# Side-chain changes in a minibinder against a VapC ribonuclease

The binder covered a mostly helical surface of its target, a bacterial PIN domain ribonuclease of the VapC toxin family. There, aromatic and aliphatic side chains lay alongside charged and polar groups and a stretch of exposed backbone.

Target sequence: MKRYMLDTDMCSFIIKEHPQRVRQRFQTLAMEQLCVSVVTYAELIYGVERSSSRRVNRPVIEDFVRHLDVMDWDAGAADQYGVIRTELEAAGTLIGAMDMMIAAHAKSIKAVLVTNNQKHFTKVKGLKIDNWT

Starting binder, 85 residues: MSKEEKKIAKEIAEIFRGLTGDMASLILEGDYKAAKKLKKEINKLFDIAIENALNEEHRKSLKRQKKQANRKYDFNMFLQKLKEQ

Here is the predicted structure of the unmutated complex.
Amino acid sequence: MKRYMLDTDMCSFIIKEHPQRVRQRFQTLAMEQLCVSVVTYAELIYGVERSSSRRVNRPVIEDFVRHLDVMDWDAGAADQYGVIRTELEAAGTLIGAMDMMIAAHAKSIKAVLVTNNQKHFTKVKGLKIDNWT
Amino acid sequence: MSKEEKKIAKEIAEIFRGLTGDMASLILEGDYKAAKKLKKEINKLFDIAIENALNEEHRKSLKRQKKQANRKYDFNMFLQKLKEQ
Repeated sequence: MKRYMLDTDMCSFIIKEHPQRVRQRFQTLAMEQLCVSVVTYAELIYGVERSSSRRVNRPVIEDFVRHLDVMDWDAGAADQYGVIRTELEAAGTLIGAMDMMIAAHAKSIKAVLVTNNQKHFTKVKGLKIDNWT
Repeated sequence: MSKEEKKIAKEIAEIFRGLTGDMASLILEGDYKAAKKLKKEINKLFDIAIENALNEEHRKSLKRQKKQANRKYDFNMFLQKLKEQ
């Protein structure tokens, strides 16, 4: 059964139902197919904490994440991170550190990364990518 | 599990996946009464299937599937409530 790891922007699209087709694709999947990296959760919390609406947004983010499998970033992810960073440095195509951590996490569990930021993630060799927008 | 039992278990899982999808669609359409009724029916069908599971492995799988179907109901209700009037 194929597993999908959602990045930060994709979580936001699901919460806001914009565009609507993102929720339609989500609807076709079993809940056990859906996960987020703890790195993505950290980014969601950062976005909430810096916003002027954090009191309203914090409960929404926490409730959203409670329904998903939040995956710990473990030694397997760390192994993939070292390989990914080395490859991107050698190619002169480094991406952000948090993006490399998320890509490493998705690869380590053989998940499809669901992202709207294909420009960055297509640089990662062997990463399966999907965009539900 | 025998080849025949694996086929039966897969067909049963496909039926529940279809029913769970129908329940989620009712939530998206705003028919919460029908969705809640279908959720109740799905849970009853899971209980019957669990009681009549092909073996212990299948029983554990059905219990997990029931949990995930209820998670899908709860999550879709949560998402729909974010659109509250």

All structures and effects on binding described here came from computation, not from experiment.

In the starting model, the binder met the target through helix 3. Its Phe75, Phe78, Leu79 and Leu82 made nonpolar contacts, while its Arg71, Lys72 and Lys83 supplied hydrogen bonds or salt bridges. Each trial made one change to the running best, which at first was the starting design.

## Phe78→Glu

Phe78→Glu, in binder helix 3, was predicted to be severely damaging. The phenylalanine had rested against target Asp63, Phe64 and His67, and the glutamate variant could not be placed reliably on the target. The change probably both removed aromatic packing and brought a negative charge near target Asp63.

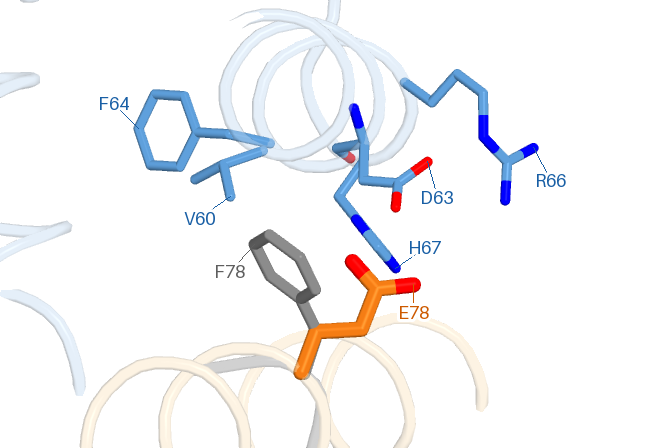
Binder Phe78→Glu laid onto the earlier design's pose, with the old side chain gray, the new one orange and target residues, including Asp63, Phe64 and His67, blue. Here and below, any dashes link polar atoms that lie close in one sampled model; the text counts only contacts that most of the models share.

## Leu82→Phe

With Leu82→Phe, the modelled interaction got weaker. Near the end of helix 3, the leucine had fitted against target Ile15 and Val60, whereas the variant had no dependable binding position. Both side chains are hydrophobic, so the likely difficulty was the size and shape of the rigid ring.

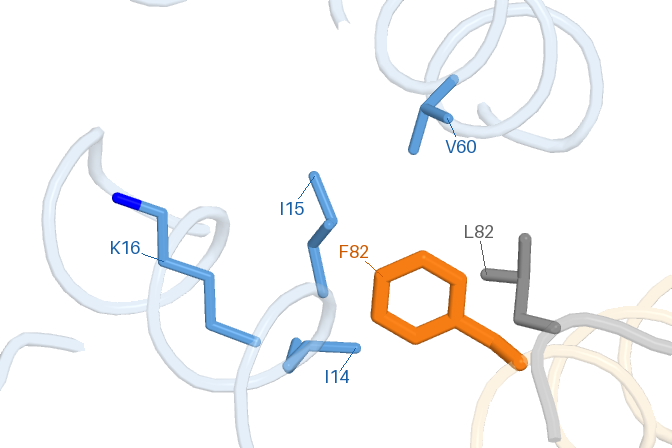
Binder Leu82→Phe beside target Ile14, Ile15, Lys16 and Val60.

## Phe78→Gly

Phe78→Gly was predicted to be damaging, and the starting design remained the running best. Glycine left no side chain to cover target Asp63, Phe64 and His67, and no convincing bound arrangement emerged. The penalty was smaller than with glutamate, suggesting that losing the ring was costly in itself and that an acid added to the cost.

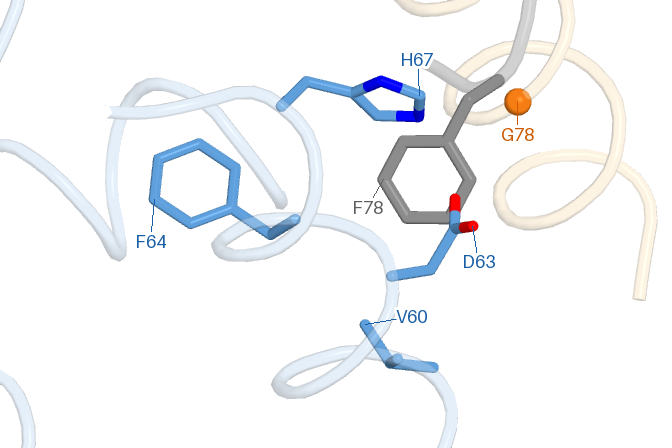
Binder Phe78→Gly with target Val60, Asp63, Phe64 and His67.

## Asn76→Phe

Asn76→Phe made the modelled interaction much stronger and was carried forward. The asparagine in helix 3 had only grazed target Phe26, but the phenylalanine lay against both Phe26 and Gln27. An aromatic ring probably covered this partly nonpolar spot better than a short amide could.

Other contacts shifted too. Binder Leu28 reached target Arg23, and binder Lys83 moved its packing from target Glu17 to His18. Binder Leu79 lost its contact with target Ile14 and its backbone hydrogen bond to target Arg23.

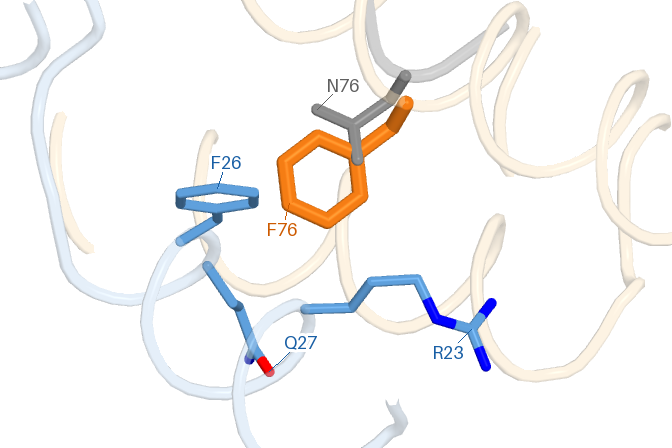
Binder Asn76→Phe with target Arg23, Phe26 and Gln27.

## Lys72→Trp

The modelled interaction weakened with Lys72→Trp, so this helix 3 change was dropped. The lysine had hydrogen-bonded to the backbone of target Gln27 and Leu29 and leaned on Gln27 and Met31. Tryptophan kept the Leu29 bond and touched target Val22, Phe26, Leu29, Ala30, Met31 and Leu34, but the binder shifted position.

Although new contacts formed with target Arg23, Ala30 and Glu32, binder Arg71 lost its salt bridge to target Asp69, and binder Phe75 came away from target Phe26 and Leu68. Making room for the indole apparently cost more than its packing returned.

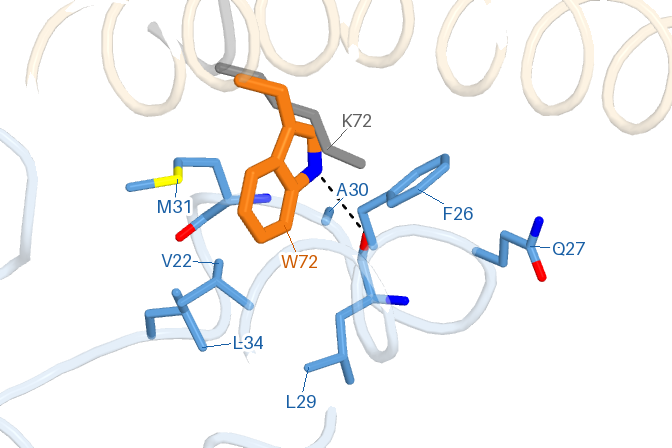
Binder Lys72→Trp among target residues including Phe26, Gln27, Leu29 and Met31.

## Leu28→Met

Leu28→Met, in helix 1, was predicted to be advantageous and joined Phe76 in the running best. Leucine had touched only target Arg23, while methionine lay against both Arg23 and Gln27. Its longer, flexible chain plausibly reached the nonpolar stems of both these polar residues.

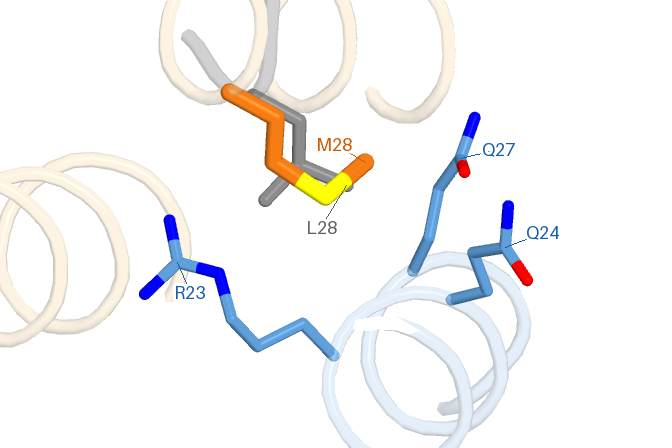
Binder Leu28→Met with target Arg23, Gln24 and Gln27.

## Arg64→Glu

The charge reversal Arg64→Glu, in helix 3, was predicted to be tolerated, but brought no gain and was not kept. A salt bridge with target Glu32 became a close pair of like charges. Binder Gln68 also lost its hydrogen bond to that residue's backbone, and binder Leu79 lost contact with target Arg23. These contacts did not explain the neutral result.

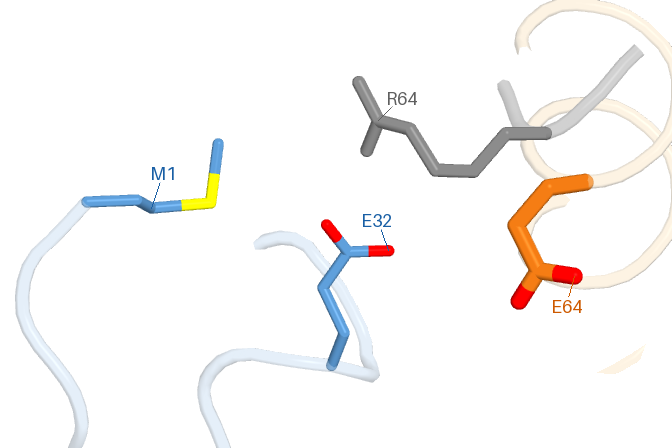
Binder Arg64→Glu near target Met1 and Glu32.

## Lys83→Ala

Lys83→Ala left the modelled interaction about the same, and lysine stayed. At this end of helix 3, either side chain touched target His18, suggesting that the lysine's length and charge added little.

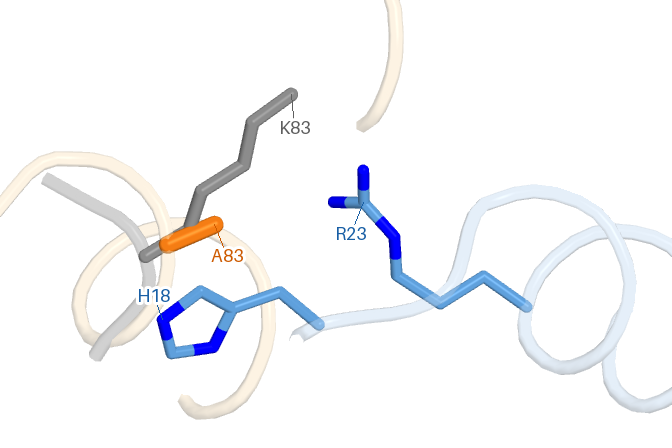
Binder Lys83→Ala with target His18 and Arg23.

## Gly21→Tyr

The modelled interaction got stronger with Gly21→Tyr, which entered the running best alongside Met28 and Phe76. The glycine in helix 1 had offered only a backbone hydrogen bond to target Gln27. Tyrosine preserved that bond and added packing against the same residue, the likely source of the gain.

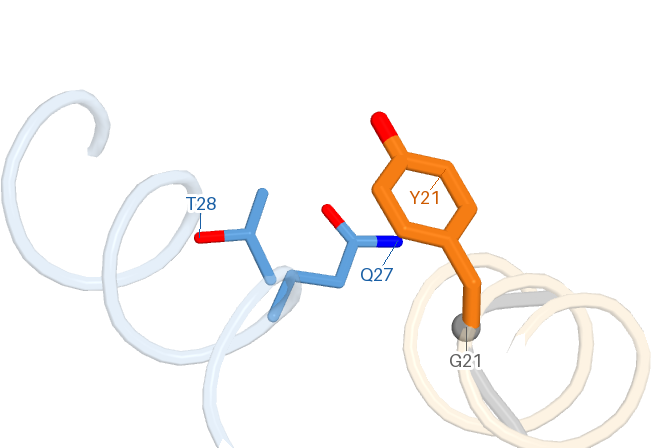
Binder Gly21→Tyr beside target Gln27 and Thr28.

## Ala9→Ile

Ala9→Ile was predicted to be tolerated, without benefit, and was not adopted. Neither residue at this helix 1 position made lasting contact with the target, so the extra hydrophobic bulk presumably had nothing there to cover.

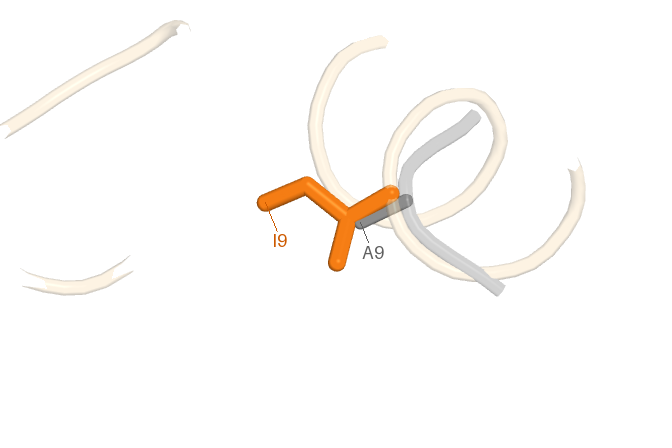
Binder Ala9→Ile, with no target residue close enough to be drawn.

## Ser25→Leu

Ser25→Leu, in helix 1, weakened the modelled interaction, so serine was retained. Its hydrogen bond to target Gln27 gave way to a glancing contact from leucine. Binder Ala24 also stopped packing against target Gln27, although binder Lys72 began to. A small hydroxyl-bearing residue seemed to suit this spot, bonding to the glutamine while letting the helix sit close.

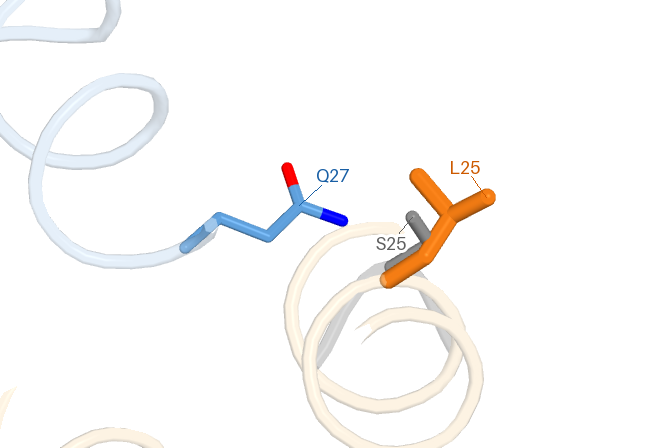
Binder Ser25→Leu next to target Gln27.

## Asp74→Gly

Predicted binding was essentially unchanged by Asp74→Gly, which was not carried forward. The aspartate in helix 3 had only brushed target His67, whereas glycine made a backbone hydrogen bond to it. That bond may have been worth little, or been offset by glycine's tendency to loosen a helix.

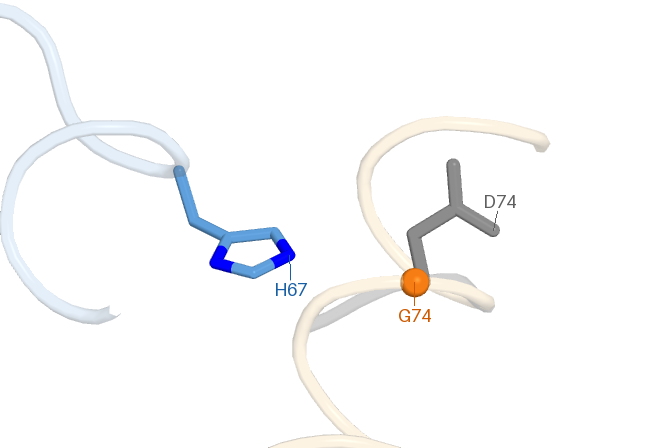
Binder Asp74→Gly near target His67.

## Phe75→Asn

With Phe75→Asn, the modelled interaction became far weaker, and the running best stood. The ring had projected from helix 3 into a cluster of target Phe26, Met31, Phe64, His67 and Leu68. Without it, the model gave no trustworthy placement of the binder. A small polar amide probably could neither fill this largely hydrophobic site nor repay the cost of shedding its water.

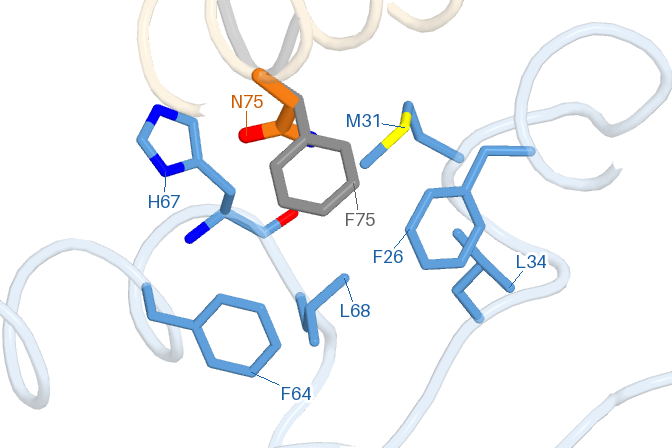
Binder Phe75→Asn laid onto the earlier design's pose, with target Phe26, Met31, Leu34, Phe64, His67 and Leu68.

## Tyr21→Phe

Tyr21→Phe was predicted to be tolerated, and with nothing gained, tyrosine remained. Both residues made the backbone hydrogen bond to target Gln27 and rested against it. The earlier advantage over glycine therefore seemed not to depend on the hydroxyl.

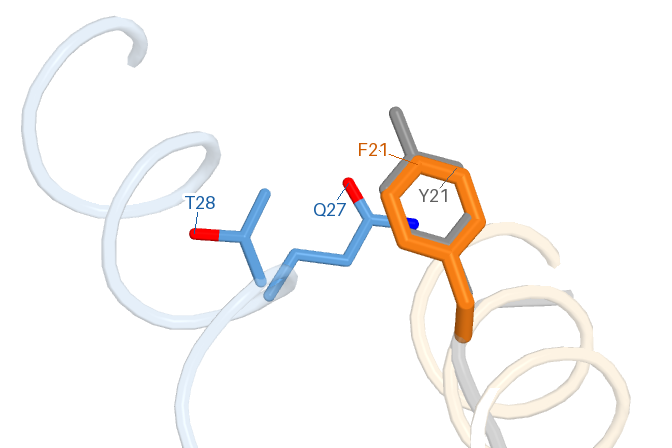
Binder Tyr21→Phe beside target Gln27 and Thr28.

## Asp74→Tyr

The modelled interaction held steady with Asp74→Tyr, and the change was not kept. Like aspartate, tyrosine scarcely reached target His67. Similar results for an acid, glycine and a large aromatic suggested that this side chain mattered little to the interface.

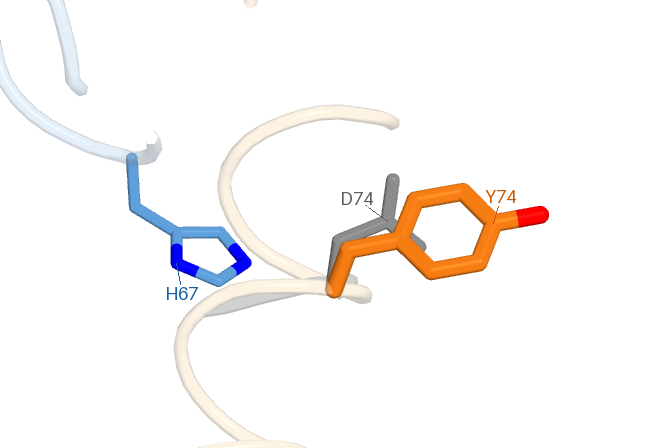
Binder Asp74→Tyr near target His67.

## Gln68→Tyr

Gln68→Tyr, in helix 3, made no clear difference to predicted binding, so glutamine stayed. It had hydrogen-bonded to the backbone of target Met31 and Glu32 and touched Glu32. Tyrosine instead lay against target Met31, Glu32 and Asp69 and hydrogen-bonded to Asp69.

Binder Tyr21 and Lys72 gained packing against target Thr28 and Gln27, respectively, while binder Arg71 exchanged its hydrogen bond to the backbone of target His67 for packing. The gains and losses may have cancelled.

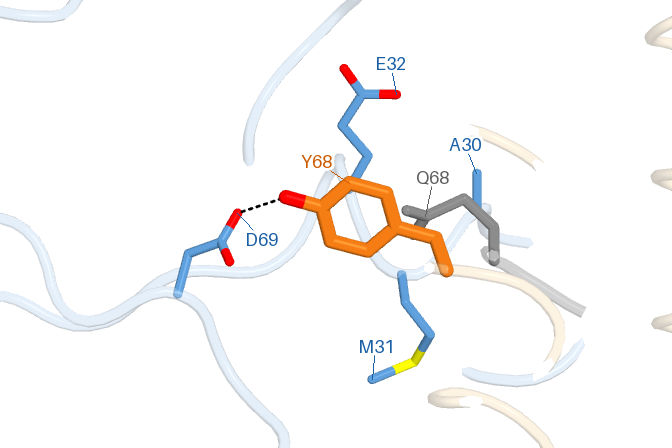
Binder Gln68→Tyr with target Ala30, Met31, Glu32 and Asp69.

## Gly21→Tyr, Leu28→Met and Asn76→Phe together

The overall best design carried these three changes. Its modelled interaction was much stronger than that of the start, and its interface, spanning helices 1 and 3, was predicted with confidence.

Final binder: MSKEEKKIAKEIAEIFRGLTYDMASLIMEGDYKAAKKLKKEINKLFDIAIENALNEEHRKSLKRQKKQANRKYDFFMFLQKLKEQ

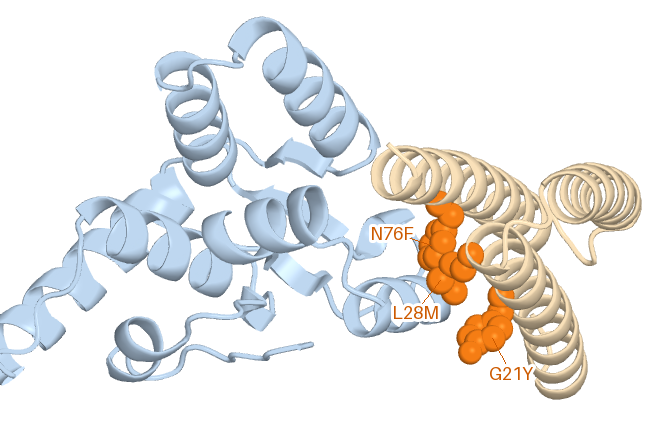
The whole final complex, with the target pale blue, the binder pale orange and the side chains that differ from the start as orange spheres.

## What this target wants from a binder

The predictions favored a hydrophobic face on binder helix 3. Phe75 filled the site lined by target Phe26, Met31, Phe64, His67 and Leu68, and binder Phe78 covered the adjoining surface. A further ring at binder position 76, against target Phe26 and Gln27, gave the largest predicted gain. Binder Leu79, which was never varied, and Leu82 completed the face.

On helix 1, the predictions favored side chains that gathered around target Gln27: an aromatic ring at binder position 21, a hydrogen-bonding serine at 25 and a flexible methionine at 28. Binder positions 9, 64, 68, 74 and 83 accepted the changes tried without improving.

The models argued against removing the rings at binder positions 75 and 78, especially for polar or acidic groups. They also disfavored extra hydrophobic bulk where a residue already fitted, as at binder Ser25, Lys72 and Leu82. Added packing was predicted to help where it extended a light contact with target Phe26 or Gln27 and left the central aromatic contacts in place.